# A nanobody against a helix and strand of a VRR-NUC protein

An exposed isoleucine stands out from a helix of our target, a VRR-NUC domain-containing protein from Acetobacteraceae. An arginine sits one turn away, a loop follows the helix, and a strand runs alongside. The binder is a 124-residue nanobody. The structures here are computed, not measured, so every effect on binding is a prediction too.

Target sequence: MSHEEDRLHTHIWRALQILLPDDVVAWSNENRRNGQREGARRKARGCIAGVPDMQFTHAGRTLYVEIKTPTGTVSKEQRALHKRLKVSGASVAVCRSLDDVISFLSREGISLRGEVMA

Starting nanobody: DVQLVESGGGLVQPGGSLRLSCAASGRTLNSLDVGWFRQAPGKEREFIGAIPAGDDATYYAVSEKGRFTISRDNSKNTLYLQMNSLRPEDTAVYYCAARPPSGGRFLARNFDYWGQGTLVTVSS

Computed backbone of the complex, before any changes:
Amino acid sequence: MSHEEDRLHTHIWRALQILLPDDVVAWSNENRRNGQREGARRKARGCIAGVPDMQFTHAGRTLYVEIKTPTGTVSKEQRALHKRLKVSGASVAVCRSLDDVISFLSREGISLRGEVMA
Amino acid sequence: DVQLVESGGGLVQPGGSLRLSCAASGRTLNSLDVGWFRQAPGKEREFIGAIPAGDDATYYAVSEKGRFTISRDNSKNTLYLQMNSLRPEDTAVYYCAARPPSGGRFLARNFDYWGQGTLVTVSS
């Protein structure tokens, strides 16, 4: 995870904290680097590699967003999990900007309650 | 430990303009999520817009579509709301609110510090 990607994630999340409708529940999934001891512990507790960065629940549906910089690549682990999530009935998108997230959420029936001005 | 005092409310004709001020003491506004809310009689508090801690970006409710401008003057520790093209539907008590940046969604129930409010009446 690059500093650029972390900044993009934070920028997008801040906008969502402000603008997401109240009937949407959302959170970020932490994908921080861990030592071997912590990695084994998290695995034993059911943590899965490649979980998308953000998760949304709305009207009984689950949506996932993977955040990438414009040049960032989706890892093999991420691609594998995205496929399984889609087969299970969830919606998953790779988003490279706030506009990408807004477009994805809109297609899924979620409109933000406002807009960002720089 | 944070005190917020709104001022600038009053009676204004439809189409008019008004600027509200929110003077803060105790902490710098730049270190807090800050925003404006309003409450019309018989309605819930409504989000108008906000400036997150340490950020220059502003966020506005869809209903305000370019009529309202929020600004923060860090040198005066004051938050402003410039309201233009006022309509009778904008009649409400306007509140300045703040919270530490680790709070939840930008909903009224998630803000810790509130001013007493300033009444804006838009009437012909």

Numbering runs sequentially along each chain and follows no antibody scheme. Each trial makes one or more swaps in the working design, the best so far, which at first is the starting nanobody.

## The helix face and its flanks

Trial 1 is Tyr59→Val in CDR2, where the tyrosine lies against the target's Ala15, Ile18 and Leu19 on the helix and Val116 on the strand. Predicted binding strength is far lower than for the working design. The variant has no reliable placement, probably because valine is too short to span helix and strand.

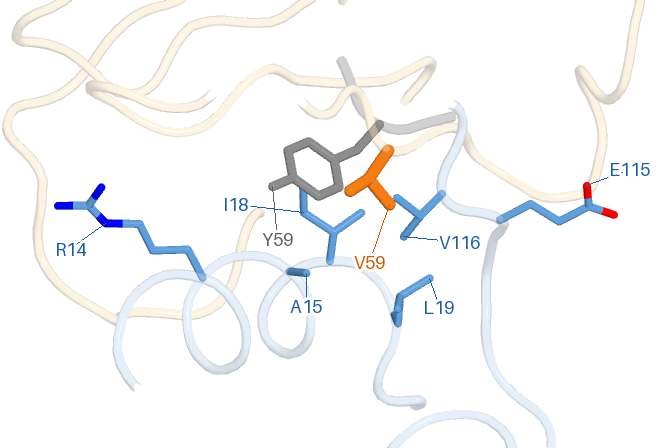
Tyr59→Val near target Ala15, Ile18, Leu19 and Val116, with the old side chain gray, the new one orange and target residues blue. Only one of the repeated predictions is pictured each time, with dashes for its possible hydrogen bonds; the text goes by what most predictions agree on, which may be fewer bonds.

Trial 2, Phe106→Ser, changes a CDR3 residue that covers target Ile18 and hydrogen-bonds through its backbone to Gln17 and Arg113. In the model, this variant seems to bind far less strongly than the working design. No dependable complex emerges. Serine could make the same backbone bonds, so the likely loss is the ring's nonpolar surface.

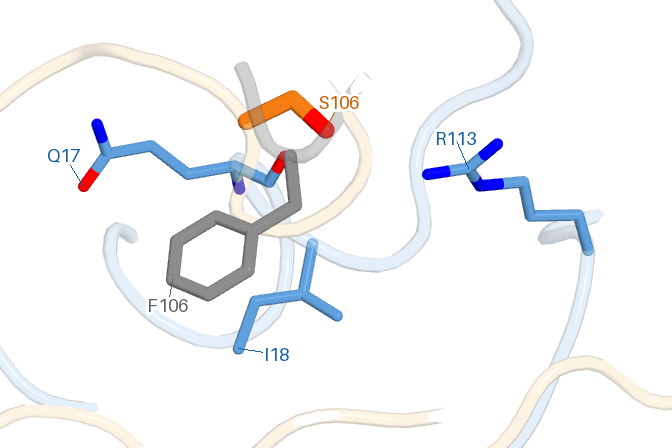
Phe106→Ser, laid onto the earlier pose, with target Gln17, Ile18 and Arg113.

Trial 3 is Asp55→Ile, at a CDR2 aspartate that forms a salt bridge with target Arg14. Relative to the working design, predicted binding deteriorates sharply. The binder's position becomes uncertain, plausibly because isoleucine cannot pair with the arginine's charge.

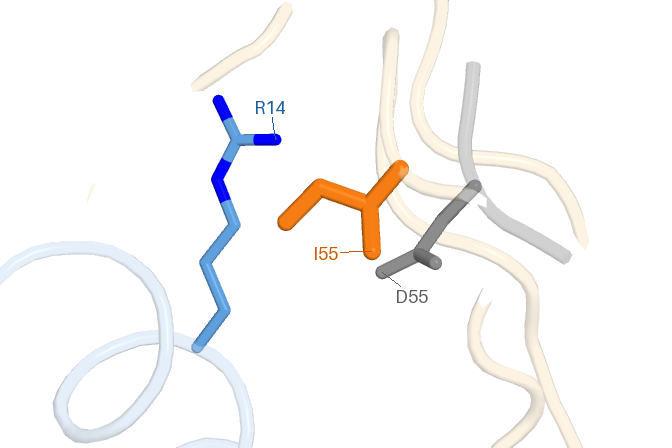
Asp55→Ile beside target Arg14.

Trial 4 combines Asp55→Glu/Ala57→Pro/Leu107→Tyr. Asp55 pairs with target Arg14, Ala57 grazes target Val116 and Met117, and Leu107 in CDR3 rests on target Asp22. The modelled variant engages the target more strongly than the working design does, and all three swaps are carried forward.

Glu55 keeps the salt bridge and also lies against Arg14, while Pro57 remains peripheral. Tyr107 contacts target Asp22 and Arg113, hydrogen-bonding to the former's backbone and to the latter, although framework Phe47 leaves Arg113. The longer reach of Glu55 or Tyr107 could help, as could stiffening by proline, but their shares cannot be separated.

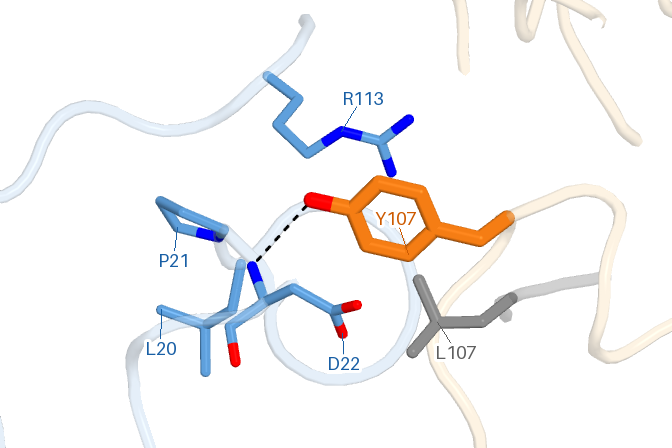
Leu107→Tyr with target Leu20, Pro21, Asp22 and Arg113.

Trial 5, Tyr59→Arg, returns to the ring lying across target Ala15, Ile18, Leu19 and Val116. Should the binder carry this swap, its affinity is expected to fall steeply. No trustworthy pose results. Arginine has the length, but its charge presumably suits this nonpolar patch poorly.

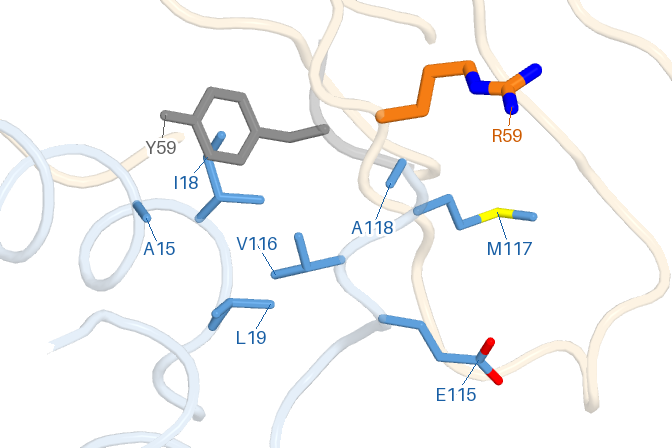
Tyr59→Arg among target Ala15, Ile18, Leu19, Val116 and Met117.

Trial 6 is Pro52→Leu, at a CDR2 proline touching target Arg14 and Ile18. Computed binding strength is far higher than for the working design, so the leucine stays. It touches the same residues, and probably fills the space between Ile18 and the arginine's aliphatic stem more fully.

Its neighbours adjust as well. Binder Phe47 reaches Ile18, Phe106 regains a backbone bond with target Gln17, and Glu55 trades its packing against Arg14 for a hydrogen bond to target His11. Tyr107 loses its hydrogen bonds, which suggests they are dispensable here.

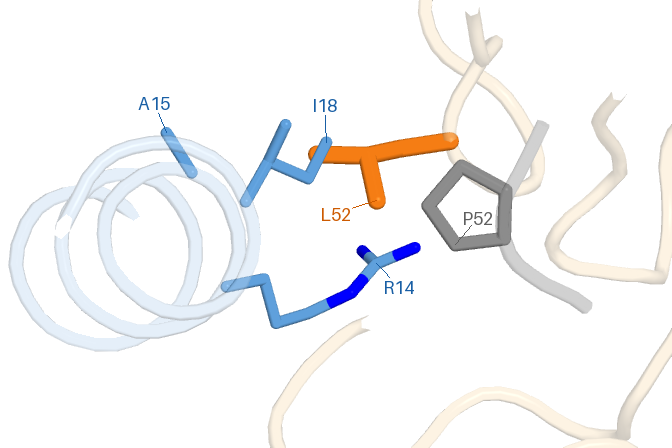
Pro52→Leu against target Arg14, Ala15 and Ile18.

## The loop after the helix and the charged rim

Trial 7 combines Tyr59→Val/Pro101→Trp/Arg105→Lys. Tyr59 spans the nonpolar patch, and Pro101 in CDR3 just brushes target Arg14. Arg105 lies along target Gln17 and Leu20 and hydrogen-bonds to the backbone of Leu20, Pro21 and Val24. The prediction is that this variant binds far less strongly than the working design.

The binder shifts, and its Thr58 and Tyr60 lose their backbone bonds to the target strand. Val59 gives up the patch for a backbone bond with target Met117, Trp101 leans on Arg14, and Lys105 keeps only the bonds to Pro21 and Val24. Given trial 1, valine alone could account for the drop, so the other swaps are hard to judge.

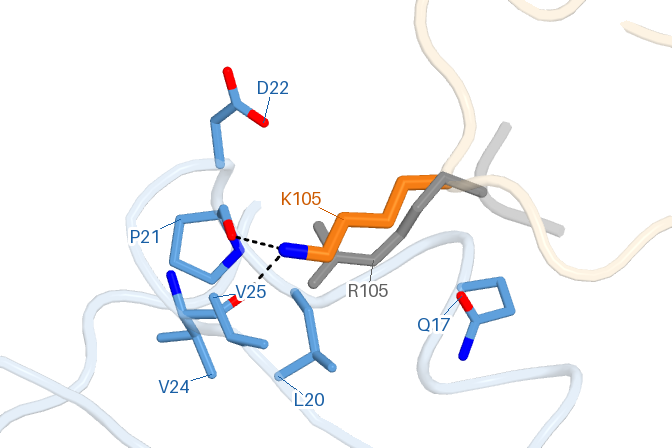
Arg105→Lys with target Gln17, Leu20, Pro21 and Val24.

Trial 8, Arg109→Glu, reverses a charge in CDR3. This arginine pairs with target Asp22 in the starting complex but has no lasting partner in the working design. Predicted binding persists essentially unchanged, and the swap is not kept. Glutamate finds no partner either, which is probably why the charge matters so little.

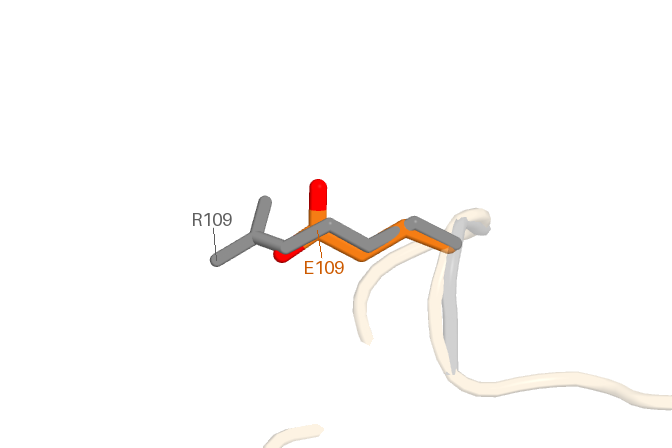
Arg109→Glu, with no target residue close enough to be drawn.

Trial 9 is Asp56→Ile, at a CDR2 position with no persistent target contact. In the model, the variant engages the target far less strongly than the working design does. Ile56 makes no steady contact itself, but neighbouring Glu55 loses its links to target His11 and Arg14. The aspartate may therefore support the loop shape that presents Glu55.

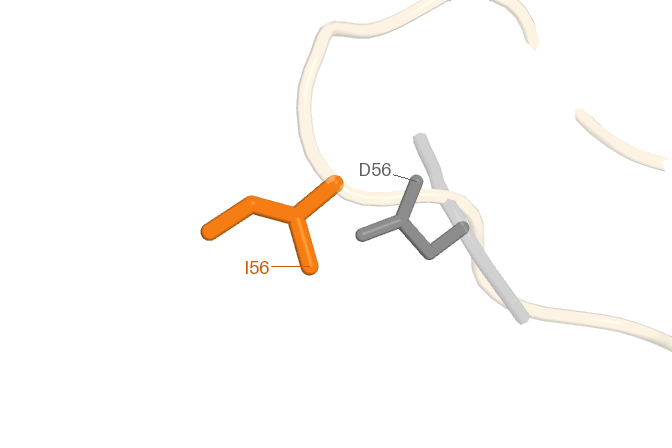
Asp56→Ile, with no target residue within drawing distance.

Trial 10, Ala53→Arg, alters a CDR2 residue whose backbone hydrogen-bonds to target Arg14. With this swap, affinity is predicted to fall. The new arginine sits close to Arg14, and their repulsion likely outweighs a hydrogen bond gained between binder Thr58 and the backbone of target Met117.

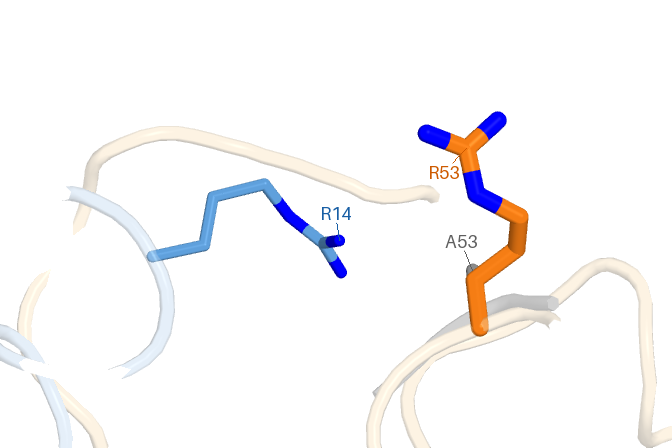
Ala53→Arg next to target Arg14.

Trial 11 is Arg105→Ala, at the side chain that lies along target Gln17 and bonds to the backbone of Leu20, Pro21 and Val24. Modelled binding strength is far lower than for the working design. The complex cannot be placed with confidence, presumably because a methyl group can neither reach the loop's carbonyls nor donate hydrogen bonds to them.

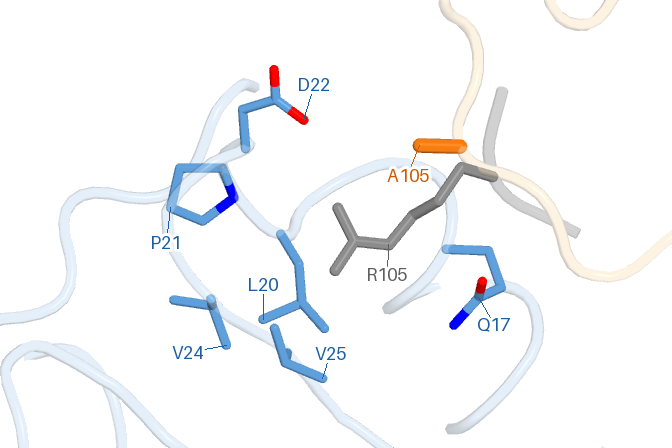
Arg105→Ala with target Gln17, Leu20, Pro21 and Val24.

## The seam between helix and strand

Trial 12, Tyr59→Met, offers a flexible nonpolar chain in place of the ring on target Ala15, Ile18, Leu19 and Val116. By prediction, this variant binds far less strongly than the working design. The binder moves, and Met59 only skims Val116 and Met117. Binder Glu55 lets go of target His11 and Arg14, and Thr58 loses its backbone bond with Met117. Hydrophobicity alone is apparently not enough.

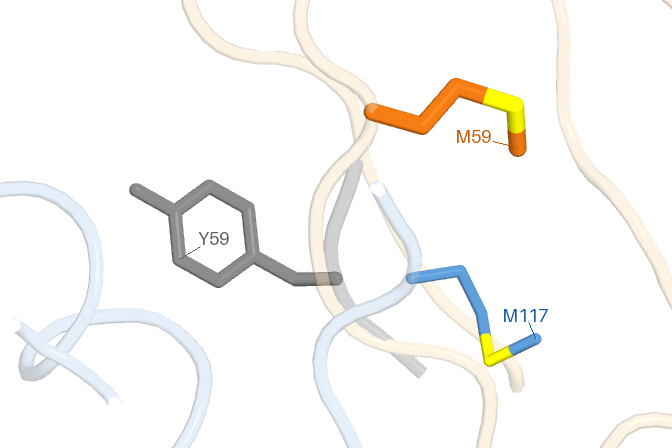
Tyr59→Met near target Met117, with the old binder laid onto the new pose.

Trial 13, Tyr59→Leu, puts a branched side chain at the same patch. Relative to the working design, computed binding deteriorates greatly. Leu59 contacts target Met117 instead and takes over the backbone bond from Thr58, while Glu55 again loses both partners. Binder Leu52, Tyr60 and Arg105 gain contacts with target Ala15, Ile18 and Gln17 respectively, but these seem a poor substitute for a long, flat ring across the seam.

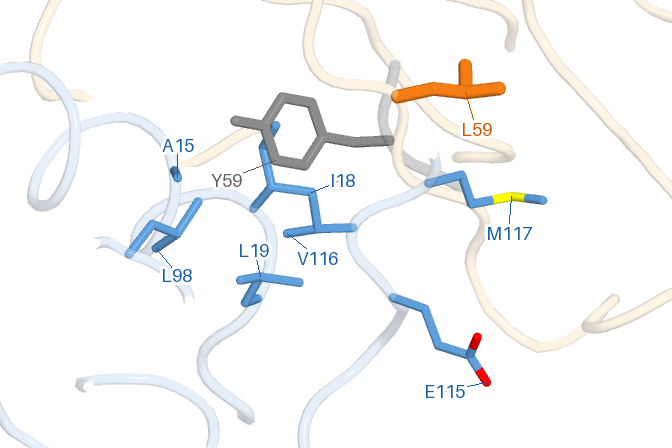
Tyr59→Leu among target Ala15, Ile18, Leu19, Leu98, Val116 and Met117.

## Where CDR3 meets the helix

Trial 14 combines Ala50→Val/Pro101→Ala/Gly103→Tyr. Ala50 in CDR2 lightly touches target Ile18, Pro101 grazes target Arg14, and the Gly103 backbone hydrogen-bonds to target Trp13. The variant is predicted to engage the target far less strongly than the working design does. There is no reliable pose to inspect. Crowding or an altered CDR3 shape is plausible, but no single swap can be blamed.

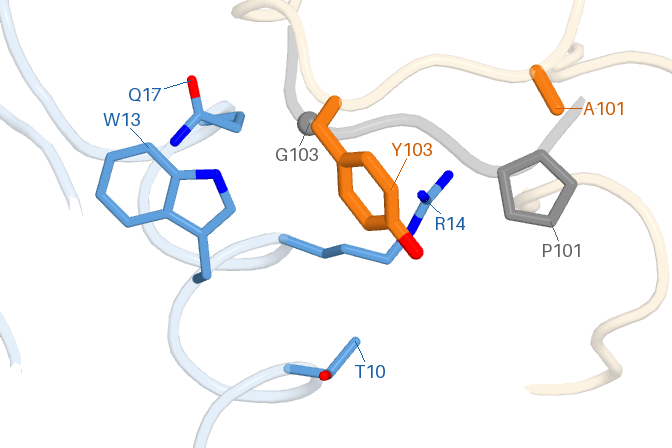
Gly103→Tyr and Pro101→Ala with target Thr10, Trp13, Arg14 and Gln17.

Trial 15 is Phe106→Leu, where the phenylalanine now rests on target Gln17 and Ile18 and shares a backbone bond with Gln17. Should the binder carry leucine here, its modelled affinity will fall a long way. Leu106 still touches Ile18, but its backbone bonds go to target Ile18 and Arg113. Although Tyr107 gains contacts with target Asp22 and Arg113, framework Phe47 leaves Ile18 and Val62 loses its backbone bond with Arg113. The broad ring probably seats this whole region in a way that neither leucine nor serine can.

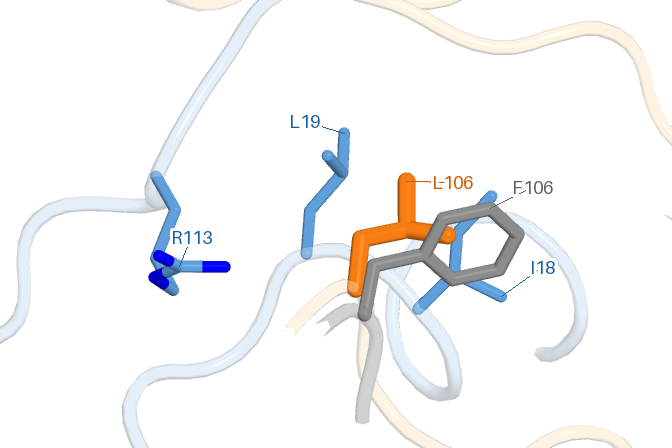
Phe106→Leu with target Ile18, Leu19 and Arg113, the old binder laid onto the new pose.

Trial 16 combines Tyr59→Trp/Pro101→Lys/Phe106→Tyr. On the target, the old residues respectively cover the seam, brush Arg14, and lie on Gln17 and Ile18. The computed variant seems to bind far less strongly than the working design.

Trp59 moves to target Met117, Lys101 brings a positive charge against Arg14, and Tyr106 keeps the packing without the backbone bond. The Glu55 salt bridge goes, as do the backbone bonds from Thr58 and Tyr60 to the strand. An oversized ring and charge repulsion are both reasonable suspects, though neither is isolated.

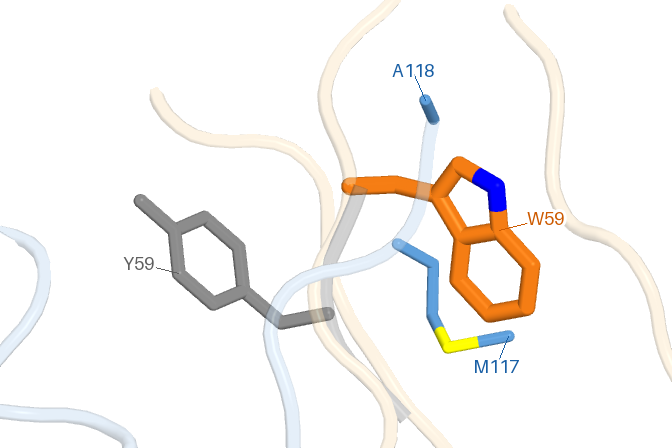
Tyr59→Trp near target Met117 and Ala118, with the old binder laid onto the new pose.

Trial 17, Arg105→Thr, puts a small polar residue in place of the arginine bonded to the backbone of target Leu20, Pro21 and Val24. Against the working design, predicted binding deteriorates severely. The model finds no convincing placement. As with alanine, the likely trouble is reach, and a hydroxyl cannot stand in for a guanidinium's spread of donors.

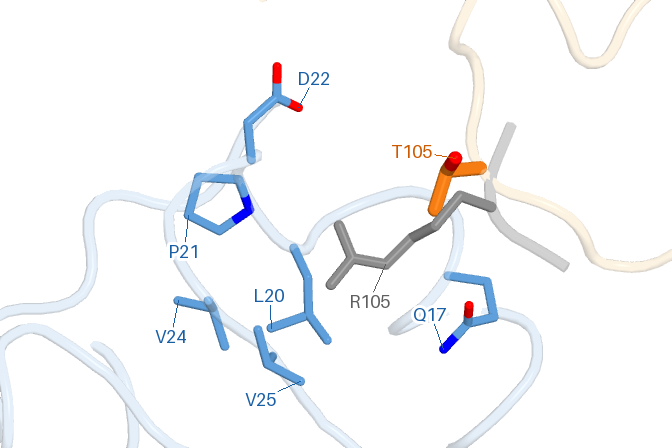
Arg105→Thr with target Gln17, Leu20, Pro21 and Val24.

Trial 18 is Gly104→Glu, at a CDR3 glycine in marginal contact with target Gln17. The modelled variant engages the target more strongly than the working design does, and the swap is kept. Glu104 also only grazes Gln17, so the contacts do not explain the gain. Replacing glycine might steady the loop, but that is conjecture.

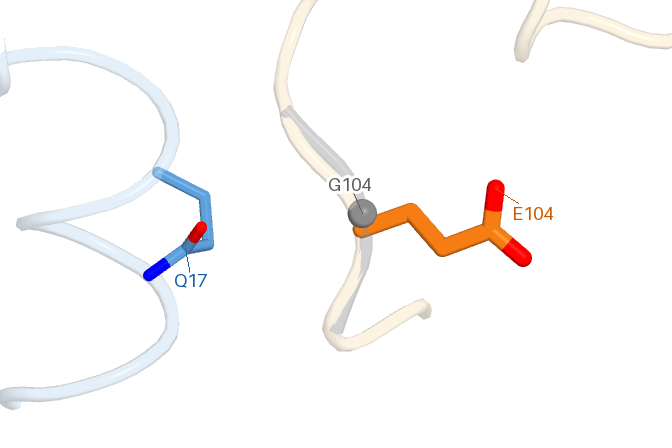
Gly104→Glu beside target Gln17.

## The interface as a whole

The best design overall carries Pro52→Leu/Asp55→Glu/Ala57→Pro/Gly104→Glu/Leu107→Tyr. It is predicted to bind far better than the starting nanobody, and its interface is modelled with confidence.

Final nanobody: DVQLVESGGGLVQPGGSLRLSCAASGRTLNSLDVGWFRQAPGKEREFIGAILAGEDPTYYAVSEKGRFTISRDNSKNTLYLQMNSLRPEDTAVYYCAARPPSGERFYARNFDYWGQGTLVTVSS

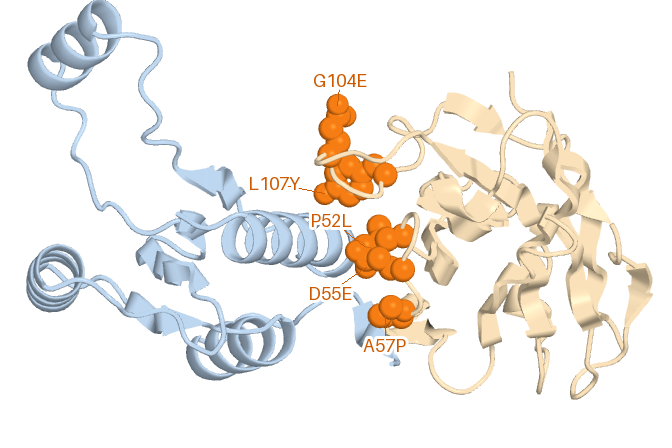
The whole final complex, with the target pale blue, the binder pale orange and side chains that differ from the start as orange spheres.

The predictions favor a binder that surrounds target Ile18 with well-fitted nonpolar surface: leucine at 52, phenylalanine at 106, and tyrosine at 59 reaching across to target Val116. Along the target strand, binder Thr58, Tyr60 and Val62 pair backbone to backbone with Met117, Glu115 and Arg113, and in the final complex binder Lys65 forms a salt bridge with Glu115.

Around that core, they favor arginine at 105 to meet the backbone just past the target helix, and an acid at 55 facing target Arg14, which binder Asp33 also pairs with in the final model. Glutamate at 104 is preferred to glycine for unclear reasons, Pro57 and Tyr107 are supported only as a group with Glu55, and position 109 accepts either charge.

They argue against positive charge near target Arg14, short side chains at 105, and trading the rings at 59 and 106 for aliphatic or polar groups. They also favor keeping binder Asp56, which has no steady contact of its own but appears to position a neighbour that does.